Engineer: The target is a replication protein from Bacillota, possibly just one domain of it: MTDEKRLLTDEHPLIVLPSLAQAVGLNEAIILQQIYYWLQIARKNGTNFRDGHHWTYNTVQQWHDQFPFWGKNTVWRGLHSLERRGLIVTGCFNKLGNDRTKWYRIDFEKLQSLIPQPFTQNGVMPFTQFGVMHLPNLGQP

The starting design is a 67-residue minibinder: DDDFDPYLFEEAEVAAMVALRTGDKELSKRAIELLREALENAKKTGETEYYDAKLQGMYERLKKLLQ

Here is the predicted structure of the unmutated complex.
Amino acid sequence: MTDEKRLLTDEHPLIVLPSLAQAVGLNEAIILQQIYYWLQIARKNGTNFRDGHHWTYNTVQQWHDQFPFWGKNTVWRGLHSLERRGLIVTGCFNKLGNDRTKWYRIDFEKLQSLIPQPFTQNGVMPFTQFGVMHLPNLGQP
Amino acid sequence: DDDFDPYLFEEAEVAAMVALRTGDKELSKRAIELLREALENAKKTGETEYYDAKLQGMYERLKKLLQ
Repeated sequence: MTDEKRLLTDEHPLIVLPSLAQAVGLNEAIILQQIYYWLQIARKNGTNFRDGHHWTYNTVQQWHDQFPFWGKNTVWRGLHSLERRGLIVTGCFNKLGNDRTKWYRIDFEKLQSLIPQPFTQNGVMPFTQFGVMHLPNLGQP
Repeated sequence: DDDFDPYLFEEAEVAAMVALRTGDKELSKRAIELLREALENAKKTGETEYYDAKLQGMYERLKKLLQ
């Protein structure tokens, strides 16, 4: 009679794609999928378009708030690892110099060279596609 | 955590990127100060790999812009 159990919060779960984690590392995969989530929102809303791409932006603190189970150094090092590997591109489109917000996008061509279908190219968001699944249908978009 | 300060590195990087994009000389001076602080933090913490060629390249470009 007590087998129905709510999660403690209404937060959206972070999702880990096994093939992505195997290819880029677990921490990197978690961060990359969160970046992808925000990029899809920017694309849907037609926002943050600069230099021919849609971007998302956050401070290190704002990223850390989304991964509270890590320290800020772990979050920053994961972002730096992704950038060194060319999997994300960073930029700055802030008008004010003391604005420490950095802008992020995914280099999908580089990512696709590691994982042929890392995220659907038809615009399906990872949470929608994999939010309730435990065995994704690899090879089917 | 430890003495490594990612906020300093992020602030330095962003300030340098904006200064180089805009040519703002006051921001360039500030960015140079922040880059020096980041280098010192990297040395102090043994995290020298994070003061990388990107940051050093921006530092050199900013110094040249101010000459």

Analyst: Every structure and outcome here reflects how a prediction model sees the interface, and none comes from a laboratory measurement.

Engineer: What does M17V do, in the binder's first helix?

Analyst: It is expected to reduce affinity. The binder's Met17 lies against Gly91 and Cys92 of the target, while valine reaches only Cys92. The binder's Glu10 gains some packing against target Trp76, but the shorter, branched valine probably covers this patch less well than flexible methionine.

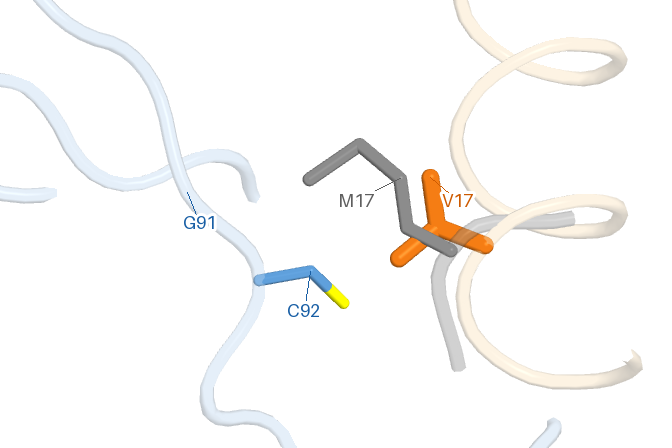
M17V beside target Gly91 and Cys92, with the old side chain in gray, the new one in orange and target residues in blue. These views use one predicted model apiece and draw its polar contacts as dashes; some don't hold up in repeat predictions, and the text doesn't count them.

Engineer: How about A15Q, in the same helix?

Analyst: Predicted affinity is about the same. Neither alanine nor the longer, polar glutamine makes a lasting contact with the target, so the parent sequence keeps Ala15.

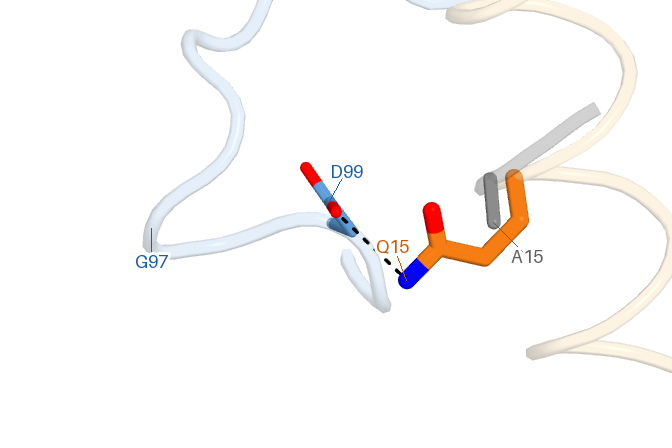
A15Q, shown with target Gly97 and Asp99.

Engineer: What happens with Y50R, in a binder loop?

Analyst: That candidate ranks worse. The binder's Tyr50 rests against Trp76, Arg77 and His80 on a target helix. Arginine keeps only the Trp76 packing and brings its positive charge close to Arg77, and binder Glu10 also loses its packing against target Lys102. A neutral aromatic ring seems better suited to this partly aromatic, partly basic surface.

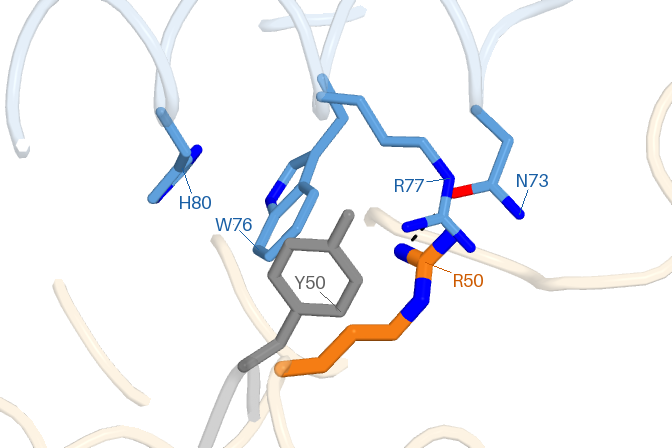
Y50R, with target Asn73, Trp76, Arg77 and His80.

Engineer: And D2P, near the binder's amino terminus?

Analyst: It is expected to hurt. Neither aspartate nor proline holds a steady contact with the target from this loop, so the contacts do not explain the result.

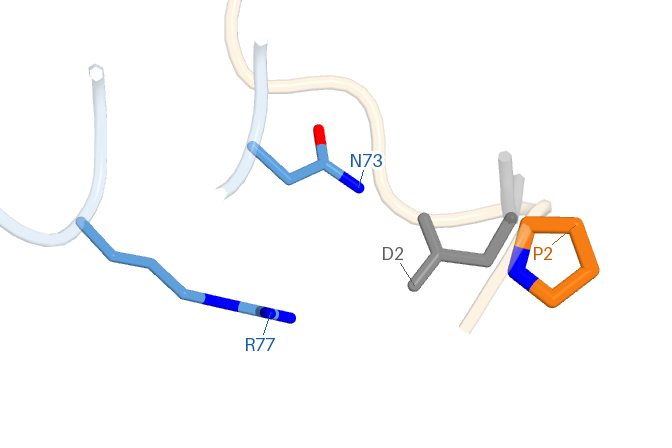
D2P, shown with target Asn73 and Arg77.

Engineer: Back in the first helix, how does E10V fare?

Analyst: Predicted affinity is far lower. The binder's Glu10 sits against target Val60 and Lys102, forms a salt bridge with that lysine, and hydrogen-bonds to Trp76 and Tyr104. Valine can supply neither the charge nor the hydrogen bonds, and the candidate cannot be placed reliably on the target. This suggests that the glutamate is an anchor.

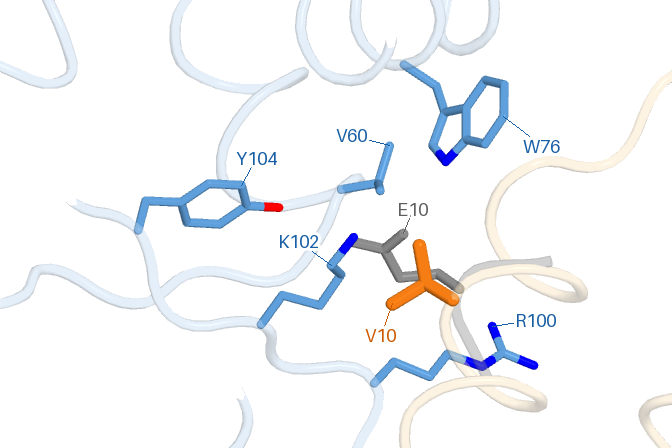
E10V amid target Val60, Trp76, Arg100, Lys102 and Tyr104.

Engineer: What about E13N, a turn further along?

Analyst: It is inferior by the score. The binder's Glu13 lies along target Lys102 and makes a salt bridge with it, despite sitting near the like-charged Glu83 of the target. Neutral asparagine only grazes the lysine, and binder Pro6 also loses contact with target Lys72. The salt bridge is probably worth more than any relief from repulsion.

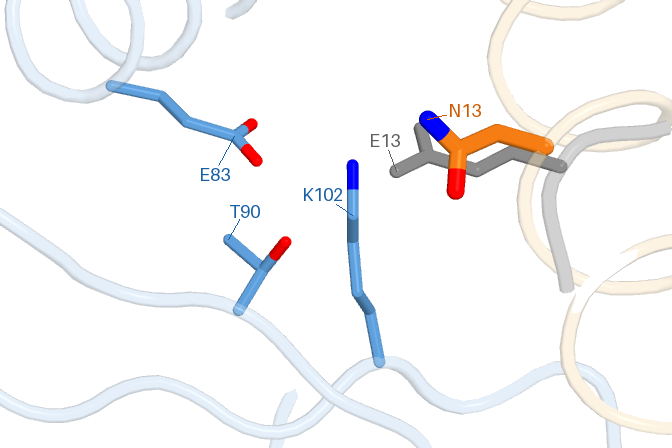
E13N, with target Glu83, Thr90 and Lys102.

Engineer: How does the first helix take E11I?

Analyst: The change is expected to reduce affinity sharply. The binder's Glu11 leans on Arg100, in a target loop, and pairs with its charge. With isoleucine, the predicted placement becomes unreliable. Its short, branched shape may sit poorly against the arginine, but there are no dependable new contacts to confirm that.

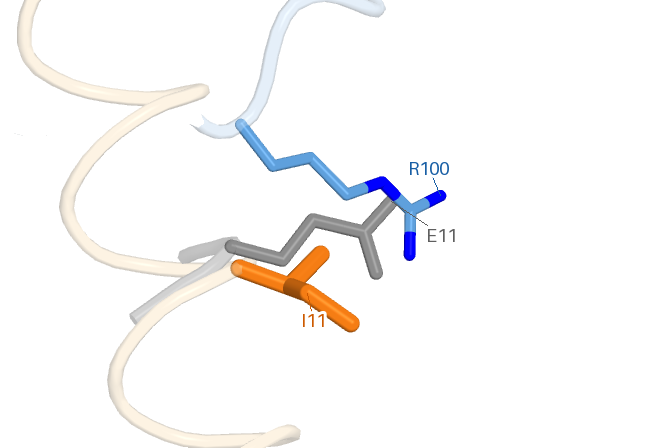
E11I beside target Arg100.

Engineer: What comes of R21K, further along that helix?

Analyst: It ranks about level with the parent sequence. The binder's Arg21 donates a hydrogen bond to the backbone of target Asn94, and lysine donates one to the backbone of Cys92 instead. Either long, basic side chain can apparently find a partner in this target loop. Arg21 stays.

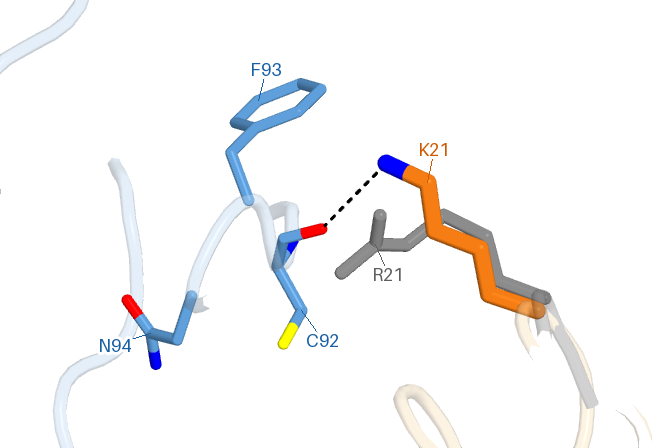
R21K, with target Cys92, Phe93 and Asn94.

Engineer: Returning to position 11, what does E11P do?

Analyst: It ranks far worse. Proline cannot reproduce the binder glutamate's salt bridge with target Arg100, and no trustworthy binding arrangement emerges. It also lacks the backbone hydrogen that a helix uses for bonding, so it may distort the binder's main contact helix.

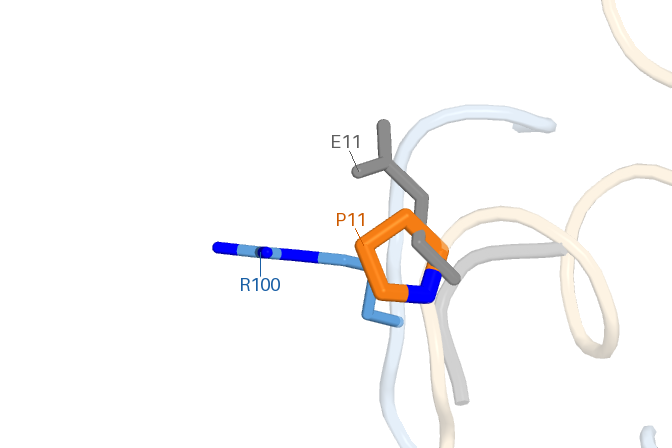
E11P laid onto the parent sequence's pose, with target Arg100.

Engineer: And E13D?

Analyst: This is expected to enhance affinity, and the candidate becomes the parent sequence. Aspartate gives up the glutamate's packing against target Lys102 but keeps the salt bridge, and it remains near target Glu83. Elsewhere, binder Asp1 gains a salt bridge with target Arg77, while binder Lys54 comes close to the like-charged Lys102, so the source of the gain is unclear. Aspartate and asparagine are nearly the same size, and their opposite outcomes suggest that the negative charge matters here.

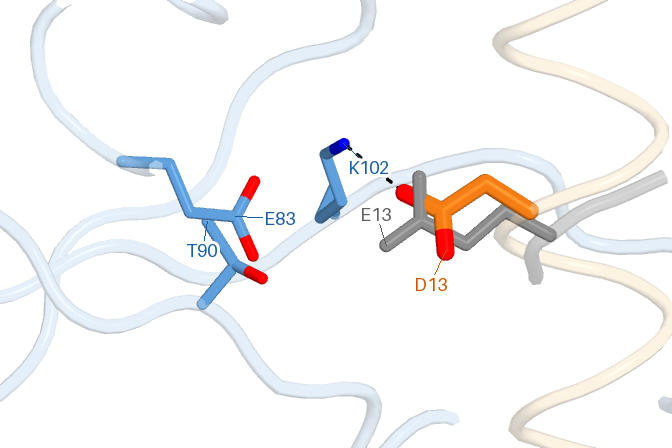
E13D, with target Glu83, Thr90 and Lys102.

Engineer: With Asp13 in place, what is the effect of E11K?

Analyst: Predicted affinity is much lower. The binder's Glu11 forms a salt bridge with target Arg100, and the lysine candidate has no dependable position on the target. Reversing the charge plausibly turns attraction into repulsion.

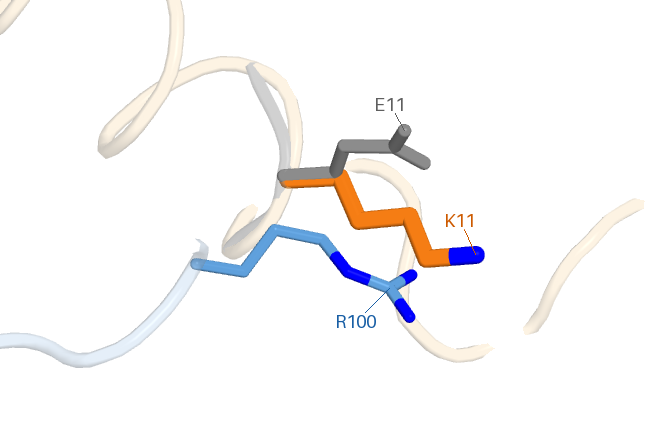
E11K overlaid on the parent sequence's pose, with target Arg100.

Engineer: How does F9Y compare, early in the first helix?

Analyst: It is essentially tied by the score. Both rings at binder position 9 sit against target Trp76, and tyrosine's hydroxyl finds no new partner. The ring seems to do the work, and Phe9 is retained.

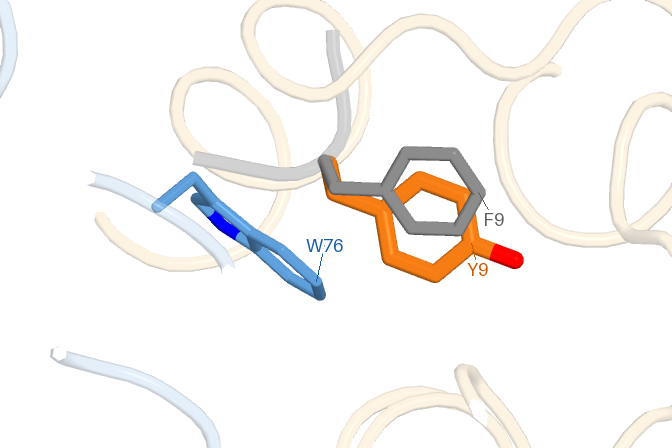
F9Y beside target Trp76.

Engineer: What about E49W, in the loop next to the binder's Tyr50?

Analyst: That change is expected to hurt. The binder's Glu49 only brushes target His80 and Arg84, whereas tryptophan settles against target Trp76. However, neighbouring Tyr50 loses its packing against His80 and a hydrogen bond it makes to target Arg77 in the parent sequence. The bulky ring may gain its own contact at the cost of more useful ones.

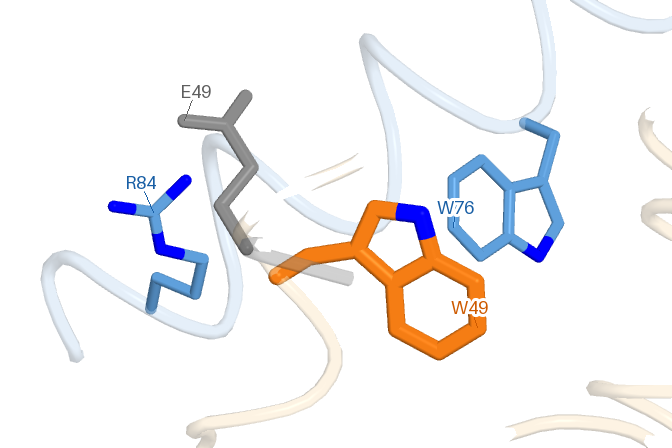
E49W, with target Trp76 and Arg84.

Engineer: And V18Y, in the first helix?

Analyst: Predicted affinity is higher, so Tyr18 joins Asp13 in the parent sequence. The binder's Val18 touches only target Cys92. Tyrosine keeps that contact, extends along Asn94, Leu96 and Gly97, and hydrogen-bonds to the backbone of Lys95. A large ring with a polar tip appears to suit this target loop, which offers both a surface to cover and backbone to bond with.

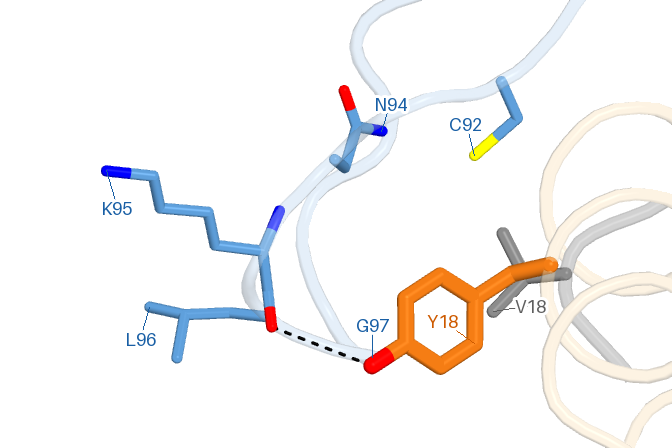
V18Y, with target Cys92, Asn94, Lys95, Leu96 and Gly97.

Engineer: What does P6V do at the start of that helix?

Analyst: It is expected to help, and it is carried into the parent sequence. Proline and valine at binder position 6 both contact target Asn73 and Trp76, so the contacts alone do not account for the gain. Valine might fit more closely or give the backbone more freedom.

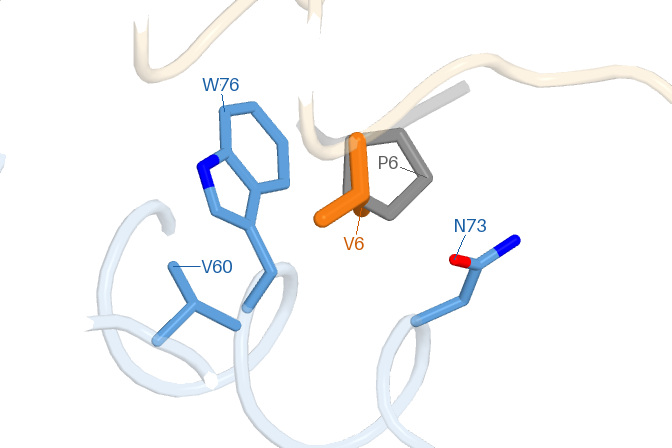
P6V, with target Val60, Asn73 and Trp76.

Engineer: How does E11W fare?

Analyst: Predicted affinity is about unchanged, so the binder keeps Glu11. Tryptophan loses the salt bridge but still lies against target Arg100, and a broad aromatic ring can interact favorably with arginine's flat, charged end. The salt bridge is therefore not indispensable. Glutamate and tryptophan may each engage Arg100 in a way that isoleucine, proline and lysine cannot.

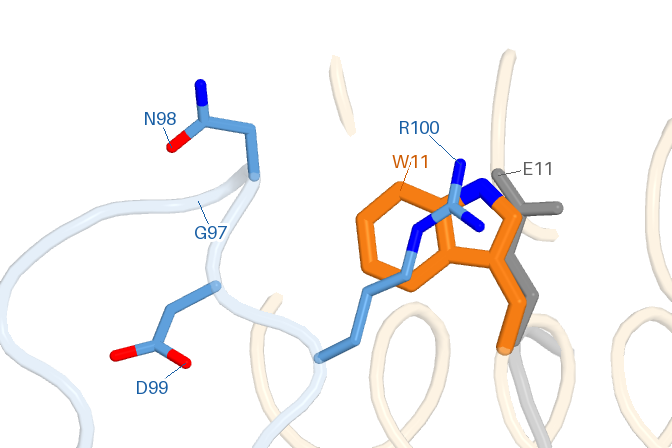
E11W, with target Gly97, Asn98, Asp99 and Arg100.

Engineer: Which design is best overall?

Analyst: The one carrying E13D, V18Y and P6V ranks far better than the starting design, and its interface is predicted with confidence: DDDFDVYLFEEADVAAMYALRTGDKELSKRAIELLREALENAKKTGETEYYDAKLQGMYERLKKLLQ

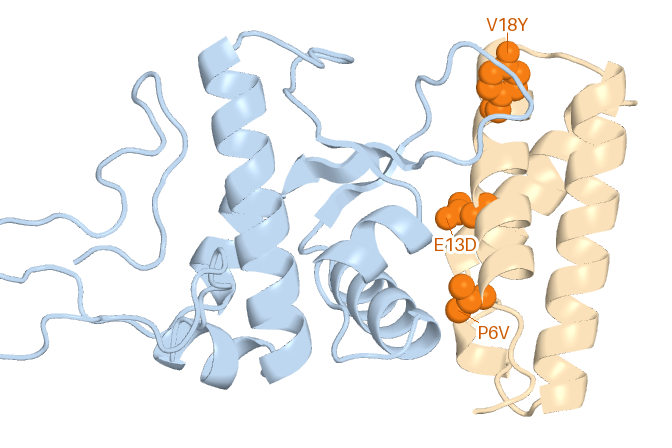
The whole final complex, with the target in pale blue, the binder in pale orange and the side chains that differ from the start as orange spheres.

Engineer: What does this target want from a binder?

Analyst: The predictions favor a helix that presents acidic side chains to the target's basic residues, with binder Glu10 and Asp13 pairing with Lys102 and Glu11 with Arg100. Glu10 also hydrogen-bonds to target Trp76, while position 11 tolerates tryptophan in place of the acid.

Around target Trp76, they favor nonpolar and aromatic side chains on the binder: valine at 6, phenylalanine or tyrosine at 9, and Tyr50, which also reaches Arg77 and His80. Along the target stretch from Gly91 to Gly97, they favor reach, with methionine at binder position 17, tyrosine at 18, and arginine or lysine at 21 to bond with the backbone. The binder's Phe4, Tyr7, Val14, Glu47, Asp52 and Lys54 also make modelled contacts, though no candidate tests them.

The predictions argue against removing the acid at binder position 10 or 13, shortening Met17, and placing positive charge at 11 or 50, where it faces a target arginine. They also disfavor isoleucine at 11, proline at 2 or 11, and a bulky ring at 49 that disturbs the contacts of Tyr50.